# Reading an antibody interface on a DUF982 protein

The surface this antibody covers is mostly helical, with loop residues at its margins, and it mixes exposed hydrophobic side chains with acidic and basic ones. It belongs to a DUF982 domain-containing protein from the Rhizobium/Agrobacterium group. The binder is an Fv, a pair of heavy and light variable domains.

Target sequence: MLSVRWDKPVLVGDNLIFGPLEAHKFMMSGWPNIKDREFAVAESTILAALDGRKTPDEAREKFEAALKSAQLN

Starting design: VH: EVQLVQSGAEVKKPGSSVKVSCKASGGYFSSYPISWVRQAPGQGLEWMGAILPLLGMANYAQKFQGRVTITADESTSTAYMELSSLRSEDTAVYYCARADYPSYTLAYWGQGTLVTVSS VL: NFMLTQPHSVSESPGKTVTISCTRSSGNIENNFVQWYQQRPGSAPTTVIYEDDKRASGVPDRFSGSIDSSSNSASLTISGLKTEDEADYYCQSYDFNSYAVVFGGGTKLTVL

Predicted structure:
Amino acid sequence: MLSVRWDKPVLVGDNLIFGPLEAHKFMMSGWPNIKDREFAVAESTILAALDGRKTPDEAREKFEAALKSAQLN
Amino acid sequence: EVQLVQSGAEVKKPGSSVKVSCKASGGYFSSYPISWVRQAPGQGLEWMGAILPLLGMANYAQKFQGRVTITADESTSTAYMELSSLRSEDTAVYYCARADYPSYTLAYWGQGTLVTVSS
Amino acid sequence: NFMLTQPHSVSESPGKTVTISCTRSSGNIENNFVQWYQQRPGSAPTTVIYEDDKRASGVPDRFSGSIDSSSNSASLTISGLKTEDEADYYCQSYDFNSYAVVFGGGTKLTVL
């Protein structure tokens, strides 16, 4: 479901991101850096979680990896 | 196995519009982008735009912005491309294709729909 | 917003090796995956290479893909050319800035 949340919020700057949909919105409109291959993996896993193909926590892991790769953590 | 089946060939007059359908089967639909790619006779592949059905997000190539509308119906697993203000230069085969992640490989293609624009 | 440039045509004899280049105009080639498609007349394109160098299912191992960061390009190499390899070939990548699929202009391969 679009409202699903992962079990640990992710801190980005001063904001907490609680789930895949919020993360996707940030990636589409708030991502300040080059969108690299880790970004692509995170986006695909987030969309899979929203579609019920992967767990929210799998998506959180990939989102955190993309933030690390872009030095946004 | 994912399959994409498109609507049949169309003959159109200049100034009219065409709407091509693309029905997906055999896999997940809503979380994968559906692209529309056209090919004029003897020419290369030209990306027109795509839609992500789950979020209703569509993006268009600048060349087609204002003339193309891409939509999707999740309940029927069908994407649509409508091109307006048709000209003879729009005569082409129109393909739908579903992207795979993370590379955005266009892994599955429809059979193509010939649109002929003539007086 | 980047472009991918391919030679218009290449030709080579059966049994030989051909390489088709795909040069990216701006940004680094390694930032985004590169795919290669084969298209025969009257048919939709089919994937040959995805994610730079992975062969699609059923594609012979004489097809290979590679990336050269120094020339900012990707290459499709076909060894042991067969007449059935005669087709148009397209490279493709994805532009995350515009959310657009980017195709190269296509290369007509003739097997003489």

All structures and binding changes here are computed predictions, not measurements. Each round makes one or two swaps in the incumbent, the best design so far. Binder residues are labelled heavy or light, and numbering runs sequentially along each chain instead of following an antibody scheme.

## Round 1: Heavy Tyr104Asn

Problem: True or false: heavy Tyr104Asn would cost the antibody some of its binding.

Solution: False; predicted binding is retained. In CDR-H3, heavy Tyr104 hydrogen-bonds to target Glu43, while the shorter asparagine makes no lasting contact. That bond therefore seems dispensable in this setting. The starting design remains the incumbent.

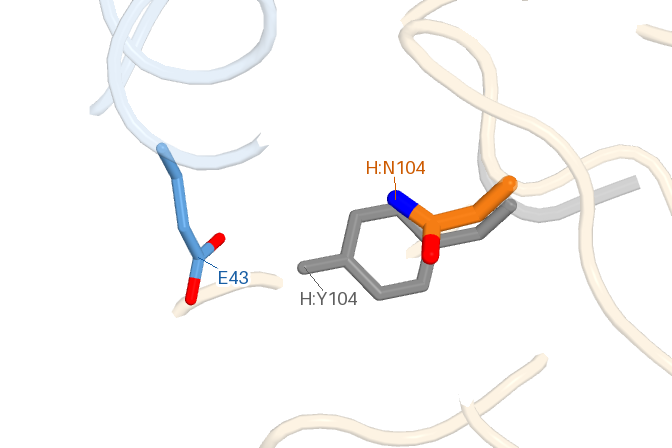
Heavy Tyr104Asn beside target Glu43, with the old side chain in gray, the new one in orange and the target in blue. Each close-up shows one of several predicted models, with close polar atoms joined by dashes; a bond that most other predictions lack is treated as absent in the text.

## Round 2: Heavy Tyr32Asn

Problem: Would you expect heavy Tyr32Asn to help the antibody engage the target?

Solution: No, modelled engagement seems unaffected. Heavy Tyr32, in CDR-H1, lies against target Arg53 and hydrogen-bonds to it, whereas asparagine only grazes it. Heavy Tyr28 and Ser31 also contact that arginine, which may cushion the loss. The swap is not kept.

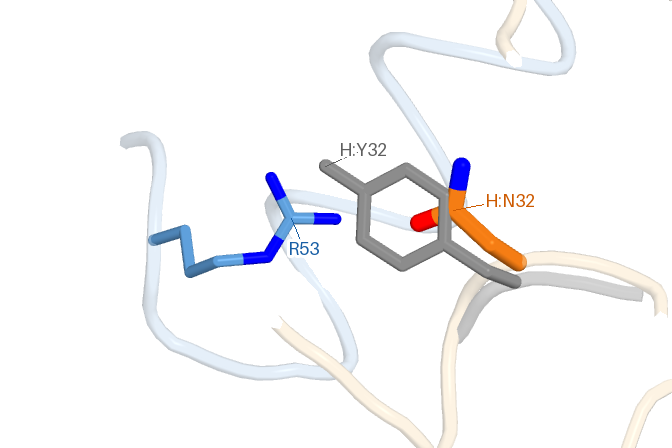
Heavy Tyr32Asn with target Arg53.

## Round 3: Light Asn31Asp and Asn32Ser

Problem: Is it correct to say that the variant with light Asn31Asp and Asn32Ser outperforms the incumbent?

Solution: Incorrect; it is predicted to underperform. In CDR-L1, position 32 keeps its backbone hydrogen bond to target Arg37. Light residue 31 still skims target Lys35, Asp36 and Arg37, but no longer Ile34. A new negative charge near target Asp36 could be unfavorable, though the paired swaps cannot be judged separately. Both are dropped.

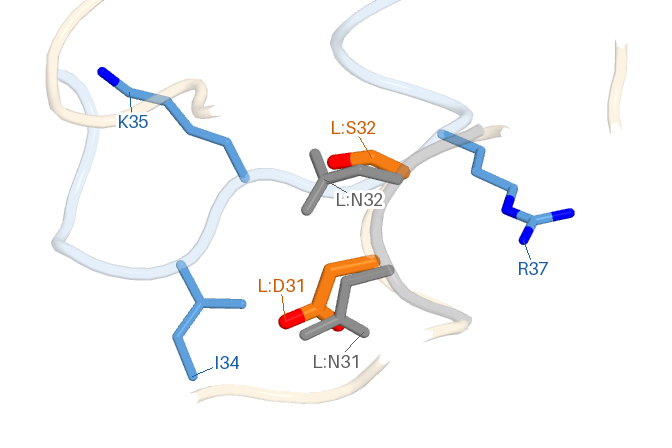
Light Asn31Asp and Asn32Ser with target Ile34, Lys35 and Arg37.

## Round 4: Heavy Tyr101Leu

Problem: True or false: heavy Tyr101Leu would weaken binding to the target.

Solution: False; it brings a large predicted gain. The CDR-H3 tyrosine rests against target Ser44 and Leu47. Leucine keeps only the Ser44 contact, and neighboring heavy Pro102 now reaches that serine too. One reading is that replacing the bulky ring with an aliphatic side chain lets the loop settle better against the helix. This variant becomes the incumbent.

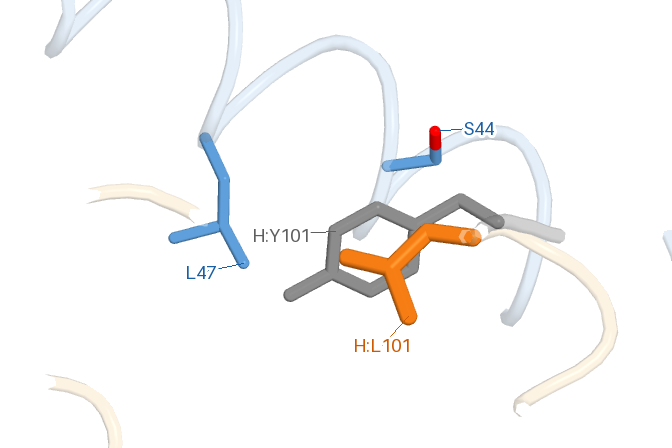
Heavy Tyr101Leu with target Ser44 and Leu47.

## Round 5: Heavy Leu54Ile and light Asn32Leu

Problem: Would you expect heavy Leu54Ile together with light Asn32Leu to improve engagement?

Solution: No, predicted engagement is about the same. In CDR-H2, isoleucine preserves leucine's contacts with target Leu2 and Leu50 and adds Asp51. Light Leu32 retains the backbone bond to target Arg37. Elsewhere, heavy Met57 leaves target Met28, and heavy Tyr104 loses its hydrogen bond to target Glu43. Gains and losses may cancel, and the incumbent stays.

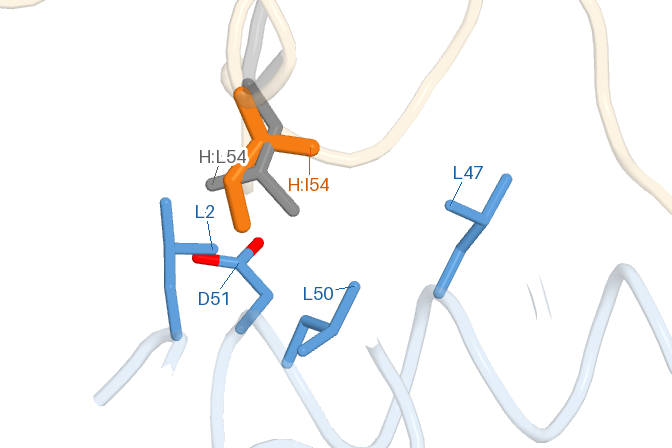
Heavy Leu54Ile with target Leu2, Leu47, Leu50 and Asp51.

## Round 6: Light Asn32Leu and Tyr94Phe

Problem: Is it correct to say that combining light Asn32Leu and Tyr94Phe beats the incumbent?

Solution: Correct; the pair is predicted to bind better. Light residue 32 keeps its backbone bond to target Arg37, and light residue 94, in CDR-L3, has no persistent target contact with either ring. The differences appear nearby. Light Asn31 now leans on target Asp36, while light Tyr99 trades hydrogen bonds to target Lys35 and the Met28 backbone for packing and a hydrogen bond with Glu43.

This suggests an indirect effect on loop shape. Neither swap is tested alone, so neither takes sole credit, and both enter the incumbent.

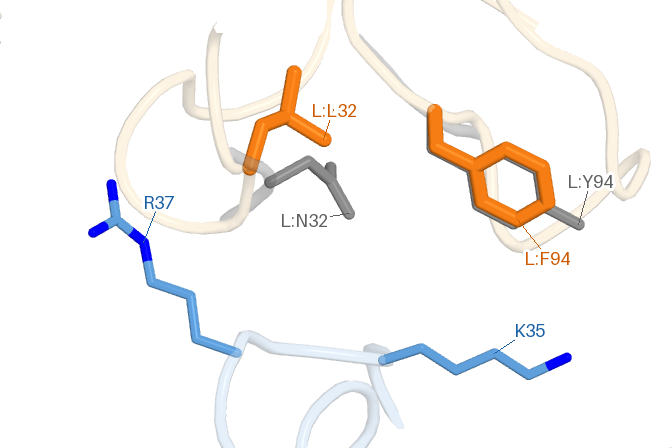
Light Asn32Leu and Tyr94Phe with target Lys35 and Arg37.

## Round 7: Heavy Tyr28Phe and Leu101Met

Problem: True or false: heavy Tyr28Phe plus Leu101Met would sacrifice some binding.

Solution: False; computed binding holds level. In CDR-H1, phenylalanine lies against target Arg53 as tyrosine does, without the hydroxyl. The longer, flexible methionine reaches target Glu43 and Leu47 as well as Ser44. Light Asn97 gains hydrogen bonds to target Lys35 and the Asn33 backbone, while light Phe96 loses its backbone bond to that lysine. The wider reach brings no evident net benefit, and neither swap is kept.

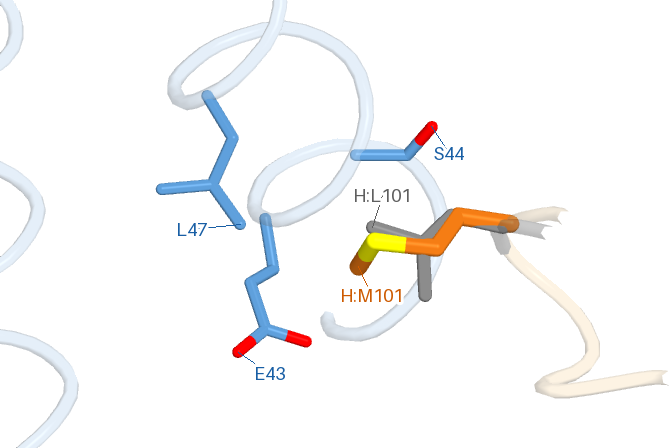
Heavy Leu101Met with target Glu43, Ser44 and Leu47.

## Round 8: Light Tyr99Arg

Problem: Would you expect light Tyr99Arg to help the antibody engage the target?

Solution: Yes, it is predicted to help. This CDR-L3 tyrosine touches target Met28 and Glu43 and hydrogen-bonds to the latter. Arginine still lies against the methionine but forms a salt bridge with the glutamate. Its hydrocarbon stem and positive tip plausibly suit these adjacent nonpolar and acidic groups.

Light Asn97 also gains hydrogen bonds to target Lys35 and the Asn33 backbone, and light Phe96 gives up its backbone bond to the lysine. The same exchange comes without a gain in round 7, which points toward the salt bridge. Light Arg99 joins the incumbent.

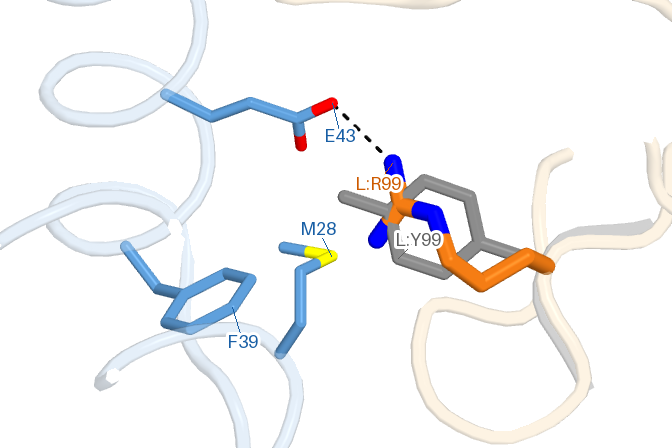
Light Tyr99Arg with target Met28, Phe39 and Glu43.

## Round 9: Heavy Pro102Ser and light Glu30Thr

Problem: Is it correct to say that heavy Pro102Ser with light Glu30Thr outperforms the incumbent?

Solution: Incorrect; its predicted binding is far worse. Heavy Pro102, in CDR-H3, fits against target Ala40, Val41 and Ser44, and serine retains only Val41. Light residue 30, in CDR-L1, keeps its backbone bond to target Arg37.

Heavy Ser31 gains a backbone bond to target Asp51, but heavy Tyr104 and light Asn31 lose their packing, and light Asn97 loses its bond to target Asn33. Removing proline is the likelier cause, though this pair cannot establish that. Both swaps are discarded.

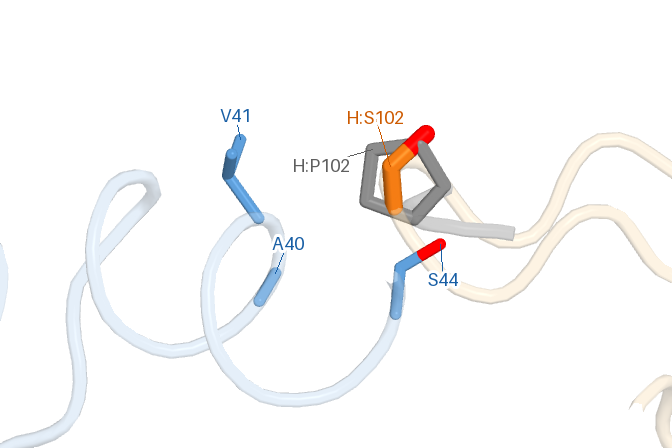
Heavy Pro102Ser with target Ala40, Val41 and Ser44.

## Round 10: Heavy Pro102Asn

Problem: True or false: heavy Pro102Asn would cost the antibody some binding.

Solution: True, and the predicted loss is large. Asparagine touches target Val41 and hydrogen-bonds to Ser44, but lacks proline's packing against Ala40 and Ser44. Heavy Met57 and Tyr104 lose packing against target Met28 and Glu43, respectively, and heavy Ser31 and light Asn97 change as in round 9.

This single swap isolates the position. Proline probably supplies both a compact nonpolar surface and a backbone restraint that neither polar replacement offers. It stays in the incumbent.

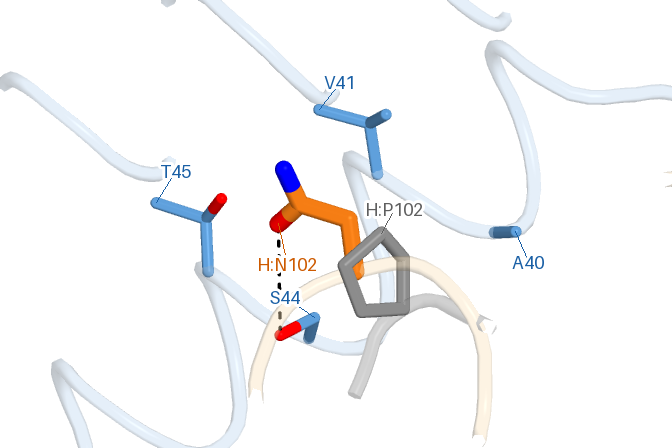
Heavy Pro102Asn with target Ala40, Val41, Ser44 and Thr45.

## Round 11: Heavy Tyr32Asn

Problem: Would you expect heavy Tyr32Asn to aid engagement in the current incumbent?

Solution: No, the prediction is again about level. Tyrosine's packing and hydrogen bond with target Arg53 give way to a glancing touch, as in round 2. The tolerance thus holds in two backgrounds. The incumbent keeps its tyrosine.

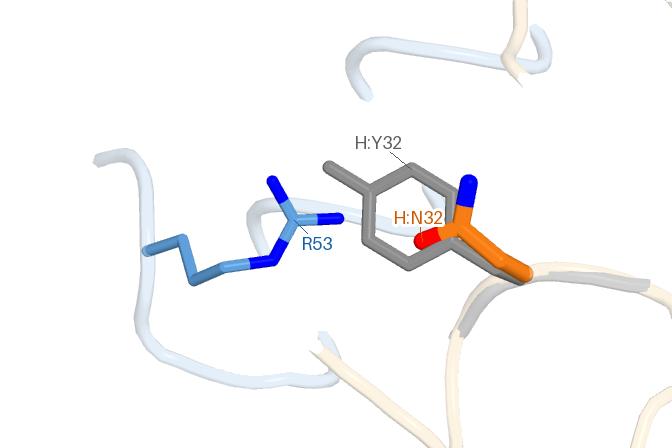
Heavy Tyr32Asn beside target Arg53.

## Round 12: Light Asn31Leu

Problem: Is it correct to say that the light Asn31Leu variant outperforms the incumbent?

Solution: Incorrect; modelled performance is on par. Asparagine and leucine are similar in size, and both rest against target Asp36, so this contact apparently does not need a polar amide. The incumbent is unchanged.

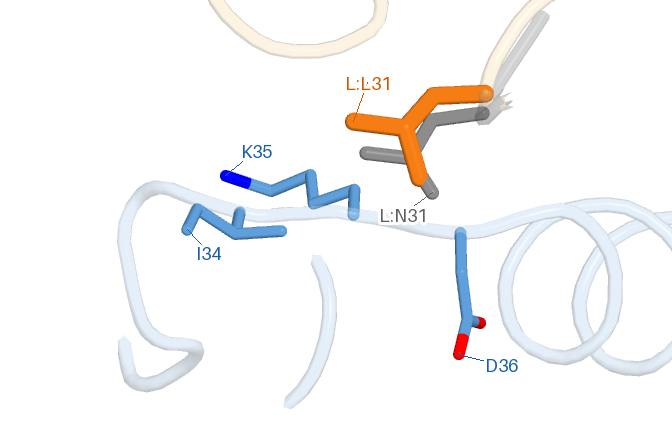
Light Asn31Leu with target Ile34, Lys35 and Asp36.

## Round 13: Light Glu30Asp

Problem: True or false: light Glu30Asp would reduce binding to the target.

Solution: False; binding is expected to hold. The bond to target Arg37 comes from the backbone of light residue 30, which may explain why a shorter acid serves equally well. Heavy Leu55 picks up a contact with target Leu2, to no clear advantage. The swap is set aside.

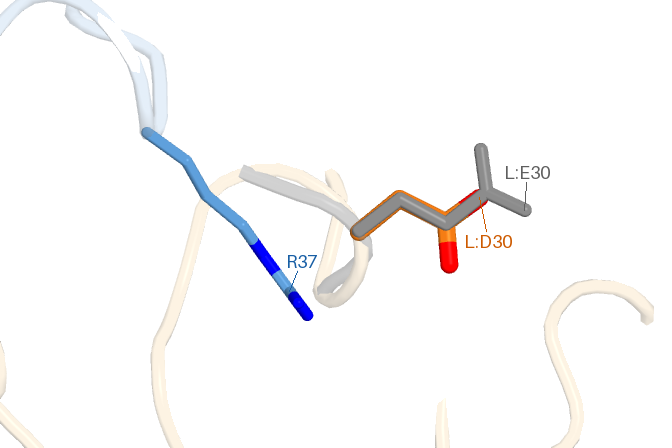
Light Glu30Asp with target Arg37.

## Round 14: Light Arg99Asn

Problem: Would you expect light Arg99Asn to improve engagement with the target?

Solution: No, it is predicted to hinder it. Short, neutral asparagine loses the salt bridge to target Glu43 and scarcely reaches Met28. Light Asn97 also loses its bonds to target Asn33 and Lys35. Light Phe96 regains its backbone bond to that lysine and heavy Leu55 meets target Leu2, but these apparently fail to compensate. Together with round 8, this argues for reach and positive charge at light position 99. Arginine stays.

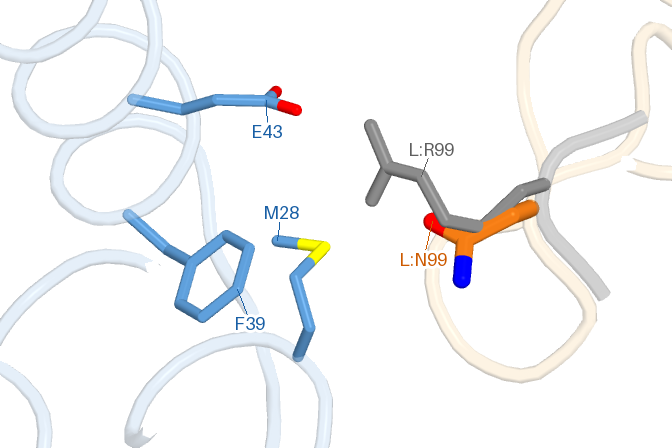
Light Arg99Asn with target Met28, Phe39 and Glu43.

## Round 15: Light Asn31Pro

Problem: Is it correct to say that light Asn31Pro improves on the incumbent?

Solution: Incorrect; predicted binding is comparable. Proline gives up asparagine's packing against target Asp36 and only brushes Lys35 and Arg37. That packing seems to contribute little, and the loop appears to accept a stiffer backbone here. The incumbent stands.

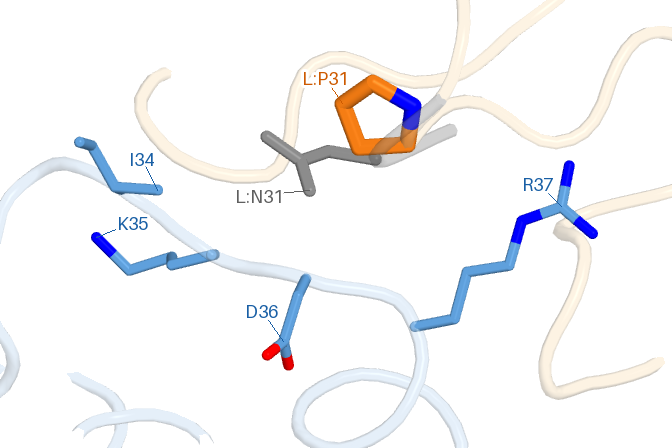
Light Asn31Pro with target Ile34, Lys35, Asp36 and Arg37.

## Round 16: Heavy Ser30Arg and Tyr104Arg

Problem: True or false: heavy Ser30Arg with Tyr104Arg would cost some binding.

Solution: True, predicted binding falls. In CDR-H1, arginine turns serine's faint contact with target Asp51 into a salt bridge. In CDR-H3, it replaces tyrosine's packing and hydrogen bond to target Glu43 with another salt bridge. Light Asn97 loses its bond to the target Asn33 backbone.

The contacts do not readily explain the decline. Stripping water from the new charges may be costly, or heavy Arg104 may compete with light Arg99 for the same glutamate. Neither swap can be blamed alone, and neither is kept.

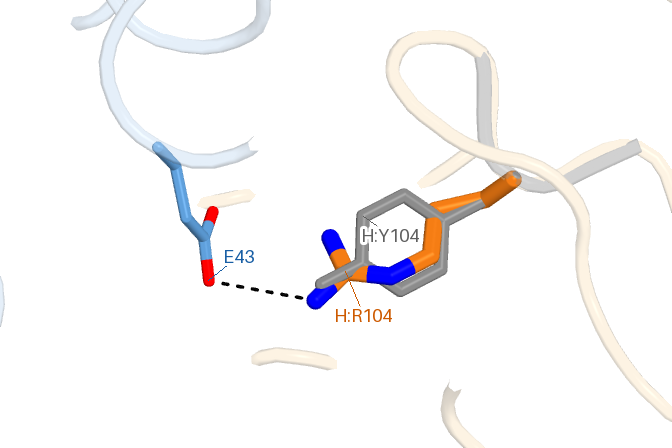
Heavy Tyr104Arg with target Glu43.

## What this target wants from a binder

The best design in the series is the incumbent from round 8. It carries heavy Tyr101Leu with light Asn32Leu, Tyr94Phe and Tyr99Arg. Its interface is modelled with confidence, and it is predicted to bind far better than the start.

Final design: VH: EVQLVQSGAEVKKPGSSVKVSCKASGGYFSSYPISWVRQAPGQGLEWMGAILPLLGMANYAQKFQGRVTITADESTSTAYMELSSLRSEDTAVYYCARADLPSYTLAYWGQGTLVTVSS VL: NFMLTQPHSVSESPGKTVTISCTRSSGNIENLFVQWYQQRPGSAPTTVIYEDDKRASGVPDRFSGSIDSSSNSASLTISGLKTEDEADYYCQSFDFNSRAVVFGGGTKLTVL

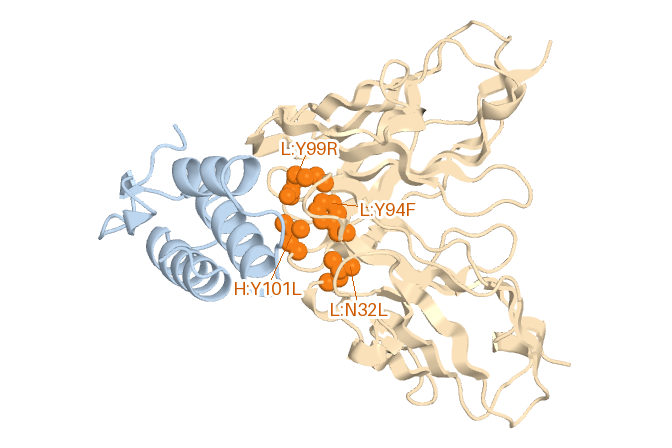
The whole final complex, with the target in pale blue, the binder in pale orange and side chains that differ from the start as orange spheres.

The predictions favor a close fit between CDR-H3 and the target helix from Ala40 to Ser44. That means proline at heavy 102 and an aliphatic side chain at heavy 101, where leucine beats tyrosine and methionine appears acceptable. They also favor a long, positive side chain at light 99, spanning target Met28 and Glu43. Light Leu32 and Phe94 are favored as a pair.

Around this center, heavy Leu52, Leu54, Leu55 and Met57 cover a largely hydrophobic target patch. Light Phe96 lies over target Lys35, Phe39 and Ala40, while light Phe33 and Asp52 meet target Arg37 with a ring and a negative charge. No round isolates their contributions. Heavy 32 and light 30 and 31 tolerate the single swaps tried, as does heavy 104 in the starting design.

The predictions disfavor small polar replacements for heavy Pro102 or light Arg99, the light Asp31 and Ser32 combination, and paired arginines at heavy 30 and 104. On this surface, an added hydrogen bond or salt bridge does not by itself ensure better predicted binding.